# Side-chain changes in a minibinder against a Bacillaceae TetR/AcrR family regulator

The binder covered a broad, mostly helical surface of the target, a TetR/AcrR family transcriptional regulator from Bacillaceae. Aromatic and aliphatic side chains lay there among charged and polar ones. All structures and binding effects here were model predictions, and experiments might show something different.

Target: MNPTFERLPEKKKQQIINACLEEFAENGFENTSTNKIIERAEISKGLLFHYFKNKKTLYLFLLERSARLVTDQVFDHLEAETEKDFFERIKKVAILKMNFFSKHTNEYLILINGFFNTPKDLEKDITVLYEKLYKQMMQFNANQLFDYLHEEQIRTGLTKEFVLEYVLNVMDQFNRGLLRQYKGKEEDLLEDFNPLLNRLDQYIDILKYGVYERT

Starting binder, 72 residues: MERSSSSFSRFFRRFRSFFQRFKEELEEELEERRKNGVDSGEAFVKLLIARRALASDDAEEAIFDFFLNFFF

Predicted structure:
């Protein structure tokens, strides 16, 4: 992305970004034409390519921007968060992310299609982008998981490391189940994510207290 | 479904190669931190996450940790 794009008035930048996001969210990378983008954004073809060089660079910019917007918002909220319970923080992250995506549907759809339904021509570039984003997000997630699980809350016979491993494996299966359930209808989740939150509550309750009645 | 099998195979191999290298780096970091008596908890959590990414035979599931960052 050419740095002169960032110097545009905010309203004009947002108009261009929104037009590009809408086209890619509706049509995908391969079926989006630069002619439709410049028409919707009300800019010249020469100006679009001055800022972004080509369709691929523009798409990758929007993917990275979309990923960073959600992580920055979650990070800012969690830095201000006073909740100290490990499981309640996991739930709050899920709520923050779903609330963000319900207000940013085009960003949600471009991320899903870029990373779950990767355009064939972009596989190498999206792998490189994923590696960059993954390392940055991994640092934050590791800090949040390790620092908020307190050994004094864990019953005897279990280690913090084992509990972390167990929780991560369970949450991974929860996420994979969600992905399979909503494949091809990912927008339905944004329309009503209460079923996701209710199911997460059940997983968290079992992780915290087990399955059997206490005596 | 028949996506180009050679293109799909290269894409999948790139993700597995990344996670394998990342896992190996984290194993070395974890061992070094434990040997030197420094906090290794962060490296341990990262290693757990990288191992889960490698457990999948499907390219879609191999990048699933990205969605963990977006959903949880």
């Amino acid at each position: 992305m050419n740095p002169t794009f960032e110097r545009l008035p905010e309203k004009k930048k947002q108009q261009i970004i929104n037009a590009c996001l809408e086209e890619f969210a509706e049509n995908g990378f391969e079926n989006t034409s630069t002619n439709k983008i410049i028409e919707r954004a009300e800019i010249s073809k020469g100006l679009l390519f001055h800022y972004f060089k080509n369709k691929k660079t523009l798409y990758l910019f929007l993917l990275e921007r979309s990923a960073r917007l959600v992580t920055d918002q979650v990070f800012d909220h969690l830095e201000a968060e006073t909740e100290k319970d490990f499981f309640e923080r996991i739930k709050k992250v899920a709520i923050l992310k779903m609330n963000f995506f319900s207000k940013h549907t085009n960003e949600y759809l471009i991320l899903i299609n870029g990373f779950f339904n990767t355009p064939k021509d972009l596989e190498k570039d999206i792998t490189v982008l994923y590696e960059k984003l993954y390392k940055q997000m991994m640092q934050f997630n590791a800090n949040q998981l390790f620092d908020y699980l307190h050994e004094e809350q864990i019953r005897t016979g279990l280690t913090k490391e084992f509990v972390l491993e167990y929780v991560l494996n369970v949450m991974d299966q929860f996420n994979r189940g969600l992905l399979r359930q909503y494949k091809g209808k990912e927008e339905d989740l944004l329309e009503d994510f209460n079923p996701l939150l209710n199911r997460l509550d059940q997983y968290i309750d079992i992780l915290k207290y087990g399955v059997y009645e206490r005596t | 479904m028949e996506r180009s099998s050679s293109s799909f195979s290269r894409f999948f191999r790139r993700f597995r190669s990344f996670f394998q290298r990342f896992k190996e780096e984290l194993e070395e970091e974890l061992e070094e931190r434990r040997k030197n008596g420094v906090d290794s908890g962060e490296a341990f959590v990262k290693l757990l996450i990288a191992r889960r990414a490698l457990a999948s035979d499907d390219a879609e599931e191999a990048i699933f940790d990205f969605f963990l960052n977006f959903f949880f």

Each variant was built on the best design so far, called the reference, and compared with it.

## 1. E61R + F66Y + F72L

This variant was predicted to bind less tightly than the reference. The binder's E61 had formed salt bridges with target R176 and R180, so an arginine there may have been repelled. Binder F66 had rested on target F115 and Y130, and F72 on A94 and N175. The variant had no reliable pose, and no single change could be blamed.

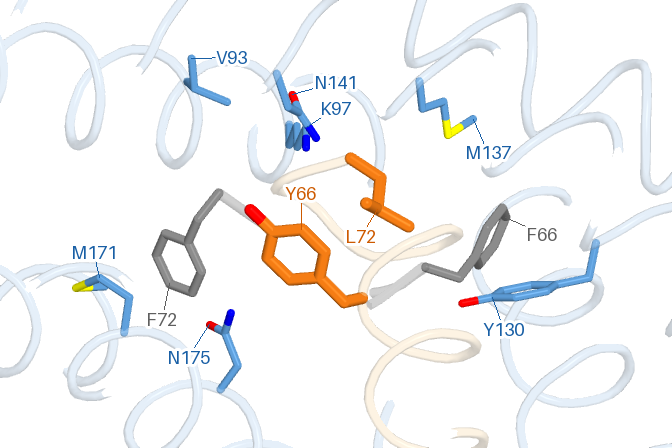
Binder F72L and F66Y, overlaid on the earlier pose near target K97, Y130 and N175, with old side chains gray, new ones orange and target residues blue. Only one of the repeated predictions is pictured each time, with dashes for its possible hydrogen bonds; only those that persist from model to model count as bonds in the text.

## 2. F44K + F71L + F72L

These changes likely made a poorer binder. Binder F44 had touched target E161, while tail residues F71 and F72 met target Y108, A94 and N175. Lysine might have paired with E161, but no dependable pose emerged. Removing three rings may have cost too much packing.

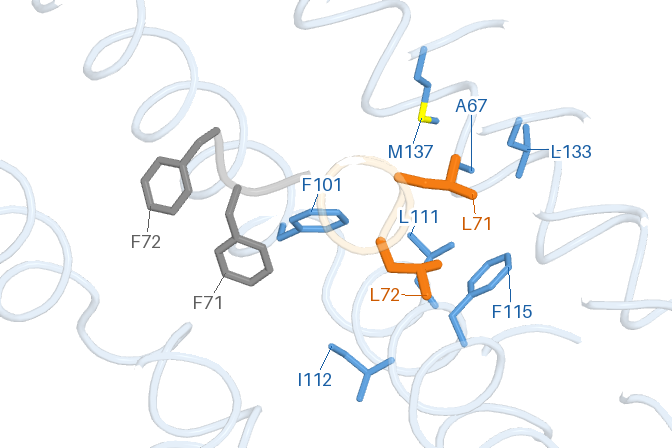
Binder F72L and F71L, overlaid on the earlier pose near target F101, L111 and M137.

## 3. S4V + V45F

With this pair, predicted binding went down. Binder S4 had no lasting contact, whereas V45, in helix 2, sat against target A142, L145 and F146. Crowding by the larger ring was a plausible cause, though the variant could not be placed with confidence.

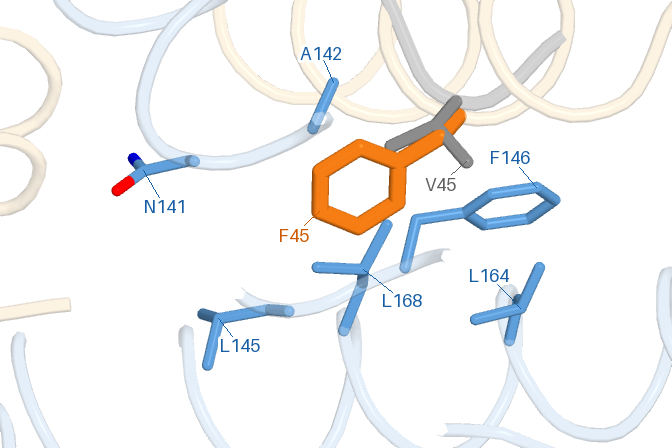
Binder V45F near target A142, L145 and F146.

## 4. G41M + F64N

This variant was expected to bind more weakly. Binder G41 had only grazed target F146, while F64 lay against F116, R176 and L179. Methionine added bulk, and asparagine put a small polar group on a largely greasy patch. Either could have hurt, and the pose was uncertain.

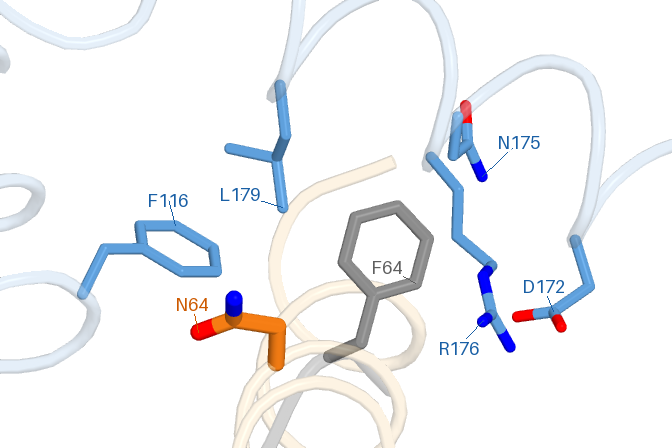
Binder F64N near target F116, R176 and L179.

## 5. V45L

V45L alone likely weakened binding. Leucine kept the hydrophobic character, yet no trustworthy pose resulted. Together with variant 3, this suggested that the spot against target A142, L145 and F146 had little room for more than valine.

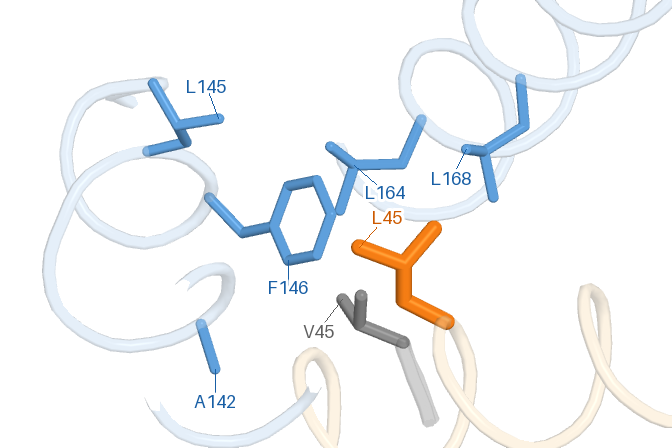
Binder V45L near target A142, L145 and F146.

## 6. S7T

With S7T, predicted binding stayed put. Serine and threonine both touched target K120 from the binder's N-terminal loop, so the extra methyl apparently added little. Elsewhere, binder L48 lost target L164. The starting design remained the reference.

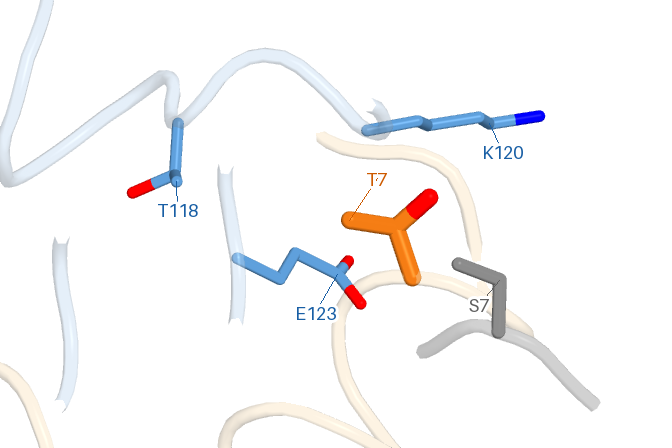
Binder S7T near target T118, K120 and E123.

## 7. F67M

The F67M variant was predicted to bind about as well as the reference. The ring in helix 3 had met target I112 and F116, and methionine met F115 and F116. Binder F66 lost its backbone hydrogen bond to target Y130 but gained packing on Y134. A flexible hydrophobe seemed an adequate substitute, but it was not kept.

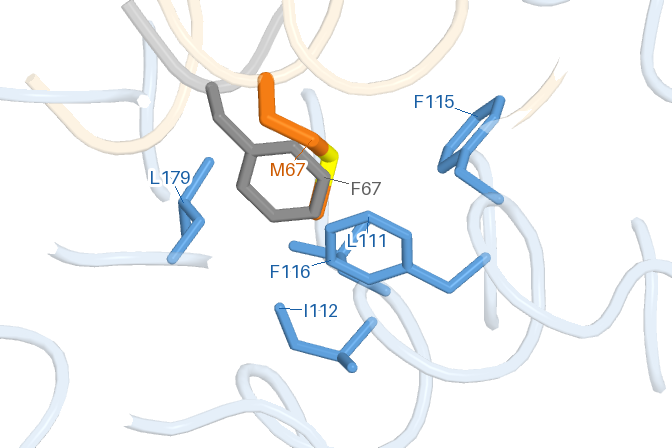
Binder F67M near target I112, F115 and F116.

## 8. F11I + F70M

This pair likely made a better binder. In helix 1, isoleucine kept the old contacts with target T118 and E123 and added F115. Binder F70 had packed against target A67, V70, F101, L111 and M137, whereas methionine only brushed that area.

Elsewhere, binder F8 reached target F116 and binder R10 formed a salt bridge with E123. Better seating of the binder's N-terminal end may have outweighed the looser tail, but neither change was tested alone. Both were carried forward.

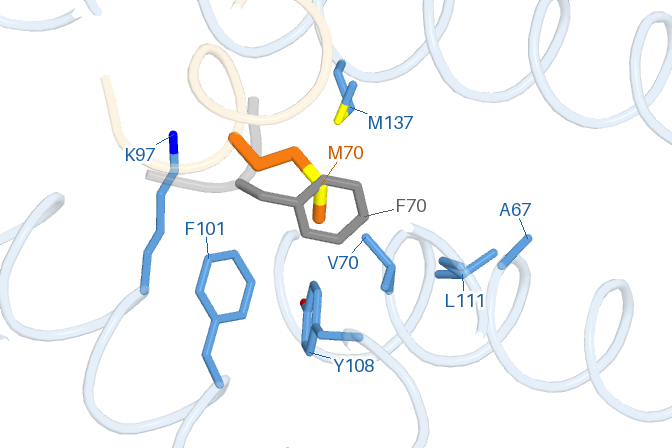
Binder F70M near target V70, K97, F101 and M137.

## 9. L48I + I49Q + R52Q

With these three helix 2 changes, predicted binding went up. Binder I48 kept leucine's contacts with target E165 and L168, and Q49 held L168 but let go of M138. Binder R52 had formed a salt bridge with target D172. Glutamine still touched D172 and hydrogen bonded to N169 and the backbone of L168, while its own backbone bonded to R176.

A neutral amide, able to donate and accept hydrogen bonds, may have suited this mixed-charge patch better than arginine. Credit belonged to the set, which became the reference.

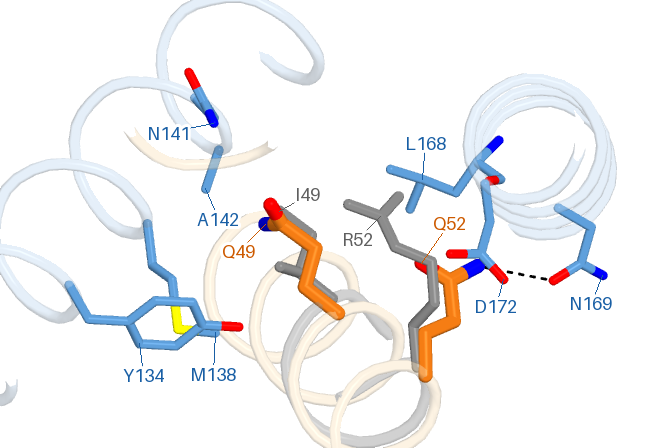
Binder R52Q and I49Q near target M138, L168, N169 and D172.

## 10. A53F

The A53F variant was expected to bind more tightly. Alanine had skimmed target Y134, and phenylalanine made no persistent target contact, so direct packing did not explain the gain. Binder V45 picked up target L168 and binder F64 picked up F116, perhaps because the ring adjusted how the binder's helices sat together. The change was kept.

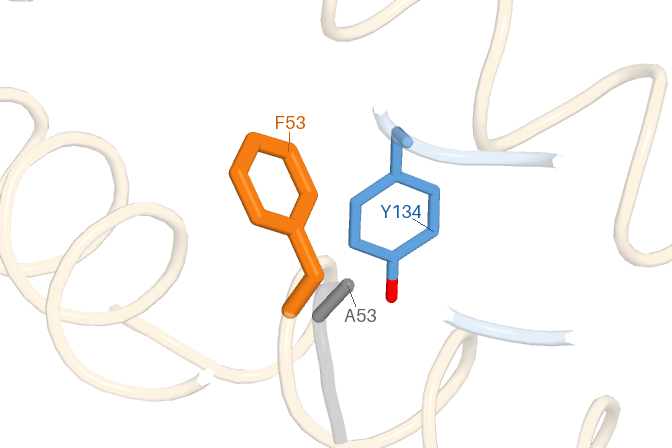
Binder A53F near target Y134.

## 11. R21T

R21T likely left the binder on par with the reference. Arginine had only grazed target E131, and threonine made no steady contact, suggesting a peripheral position. Small shifts elsewhere had no evident net effect, and R21 stayed.

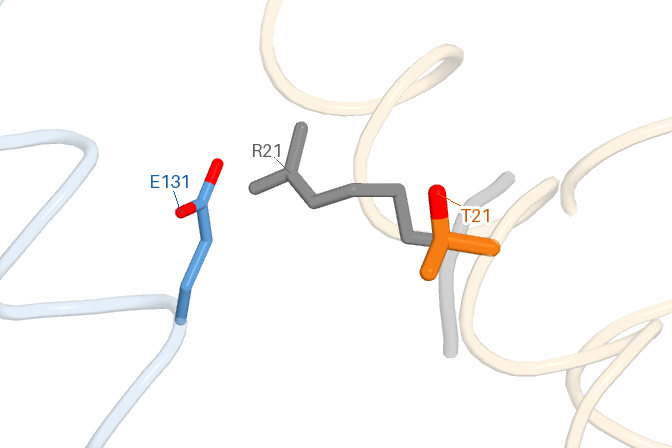
Binder R21T near target E131.

## 12. E61D + F67Y

With this pair, predicted binding fell sharply. The shorter aspartate still touched target L179 but lost glutamate's salt bridge to R176. Binder F67, which in this reference lay against target L111, I112 and F115, gave way to a tyrosine against F115, F116 and Y130.

Its hydroxyl may have been unwelcome among the aliphatic residues, and helix 2 also lost packing on target A142 and Q139. The two changes' effects could not be separated.

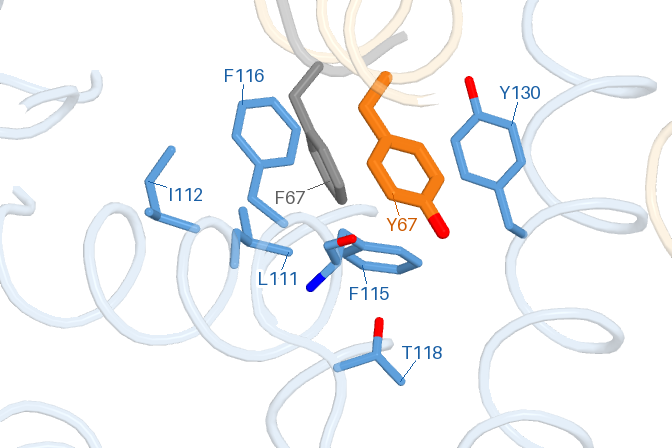
Binder F67Y near target L111, I112, F115, F116 and Y130.

## 13. D65E

The D65E variant was predicted to match the reference. Binder D65 had formed a salt bridge with target R176 while sitting near the like-charged D172. Glutamate traded that bridge for packing on N175 and remained close to D172, so any repulsion presumably persisted. D65 was retained.

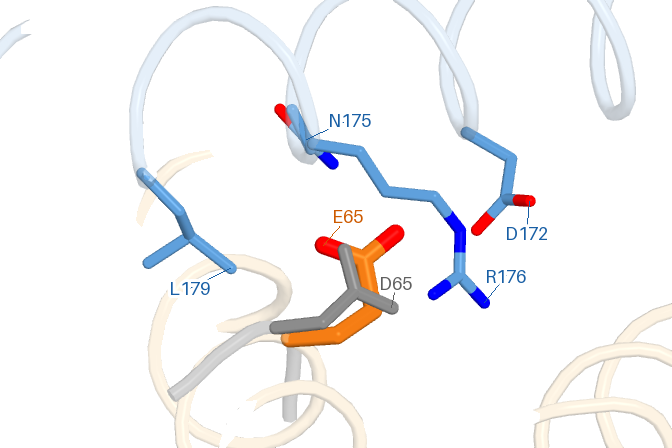
Binder D65E near target D172, N175 and R176.

## 14. Q49N + A50L + F67Q

This trio likely made a much poorer binder. In the reference, binder Q49 packed on target M138 and hydrogen bonded to N141, A50 brushed Y134 and M138, and F67 lay on L111, I112 and F115. Shortened reach, added bulk and an amide in a greasy site were all possible causes. Without a credible pose, they remained guesses.

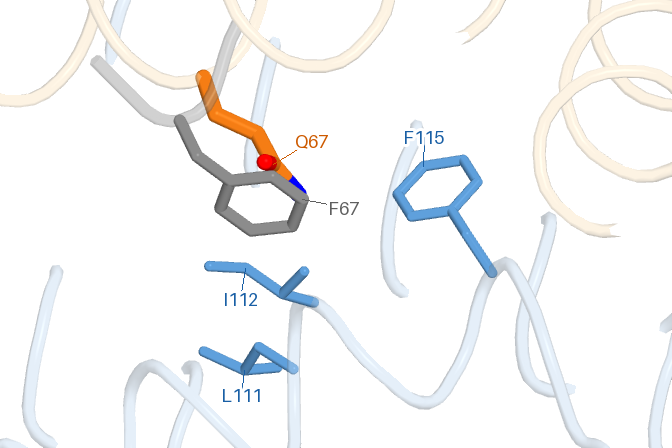
Binder F67Q, overlaid on the earlier pose near target L111, I112 and F115.

## 15. R3A

With R3A, computed binding held steady. The binder's N-terminal loop lost its contact from R3 to target F116, while binder E61 gained packing on R176. The loop contact seemed dispensable, and the reference was unchanged.

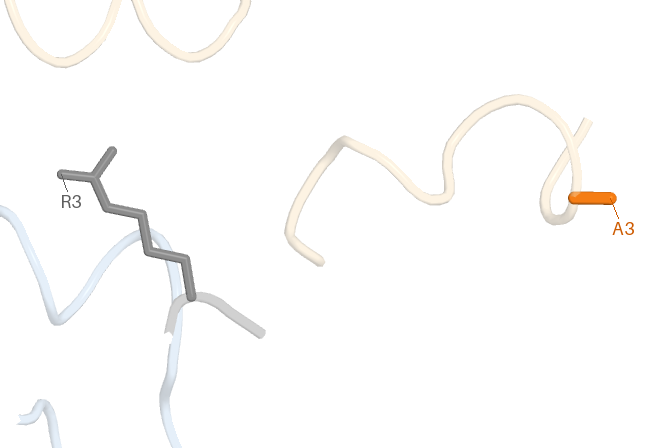
Binder R3A, with the old binder overlaid on the new pose and no target residue close enough to draw.

## 16. F19L

The F19L variant was predicted to bind more tightly. Both side chains packed on target Y134, and the differences lay elsewhere. Binder I11 gained target I126 and Y130, and binder S9 hydrogen bonded to the backbone of F115. Binder R3 and F8 left target F116, and S7 lost a hydrogen bond to E123. The smaller leucine may have let helix 1 settle closer, and it was kept.

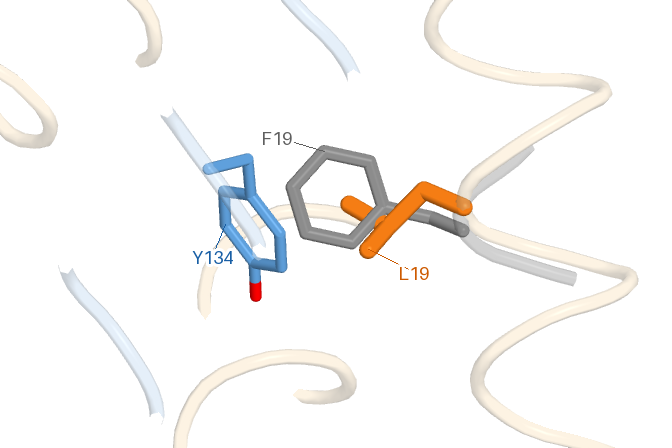
Binder F19L near target Y134.

## The resulting design

Variant 16 was the best overall, carrying F11I + F19L + L48I + I49Q + R52Q + A53F + F70M. It was predicted to bind far better than the starting design, with a confidently modelled interface.

Final binder: MERSSSSFSRIFRRFRSFLQRFKEELEEELEERRKNGVDSGEAFVKLIQARQFLASDDAEEAIFDFFLNMFF

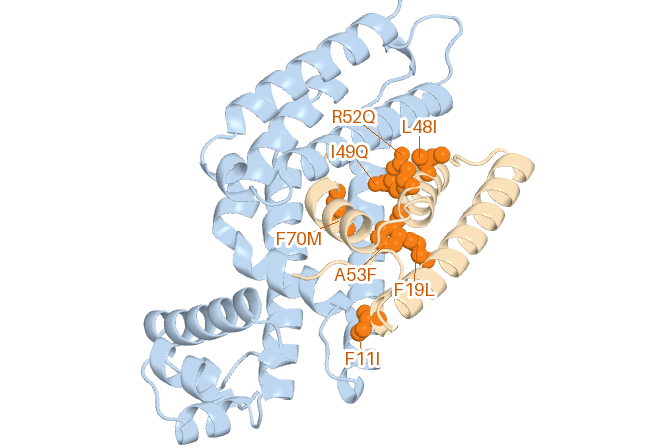
The whole final complex, with the target pale blue, the binder pale orange and side chains that differ from the start as orange spheres.

## What this target wanted from a binder

The predictions favored hydrophobic coverage of target F115, Y130 and Y134 by helix 1, using binder I11, F15, F18, L19 and F22. Bigger was not always better, since leucine beat phenylalanine at 19. In helix 3, binder I63, F64 and F67 covered the patch around target I112 and F115. Position 67 accepted phenylalanine or methionine, while tyrosine and glutamine appeared only in much poorer combinations.

In helix 2, the predictions favored a compact valine at 45 against target A142, and phenylalanine at 53, apparently for an indirect effect. They also favored I48, Q49 and Q52 as a set around target L168 and N169. Binder E61 supplied an acid long enough to reach target R176 and R180, whereas binder positions 3, 7 and 21 tolerated the changes tried.

The clearest thing to avoid was extra bulk at binder position 45. More tentatively, because the changes came in groups, the predictions argued against shortening or reversing the charge of E61, putting polar groups at 64 or 67, and shrinking the tail's F71 and F72.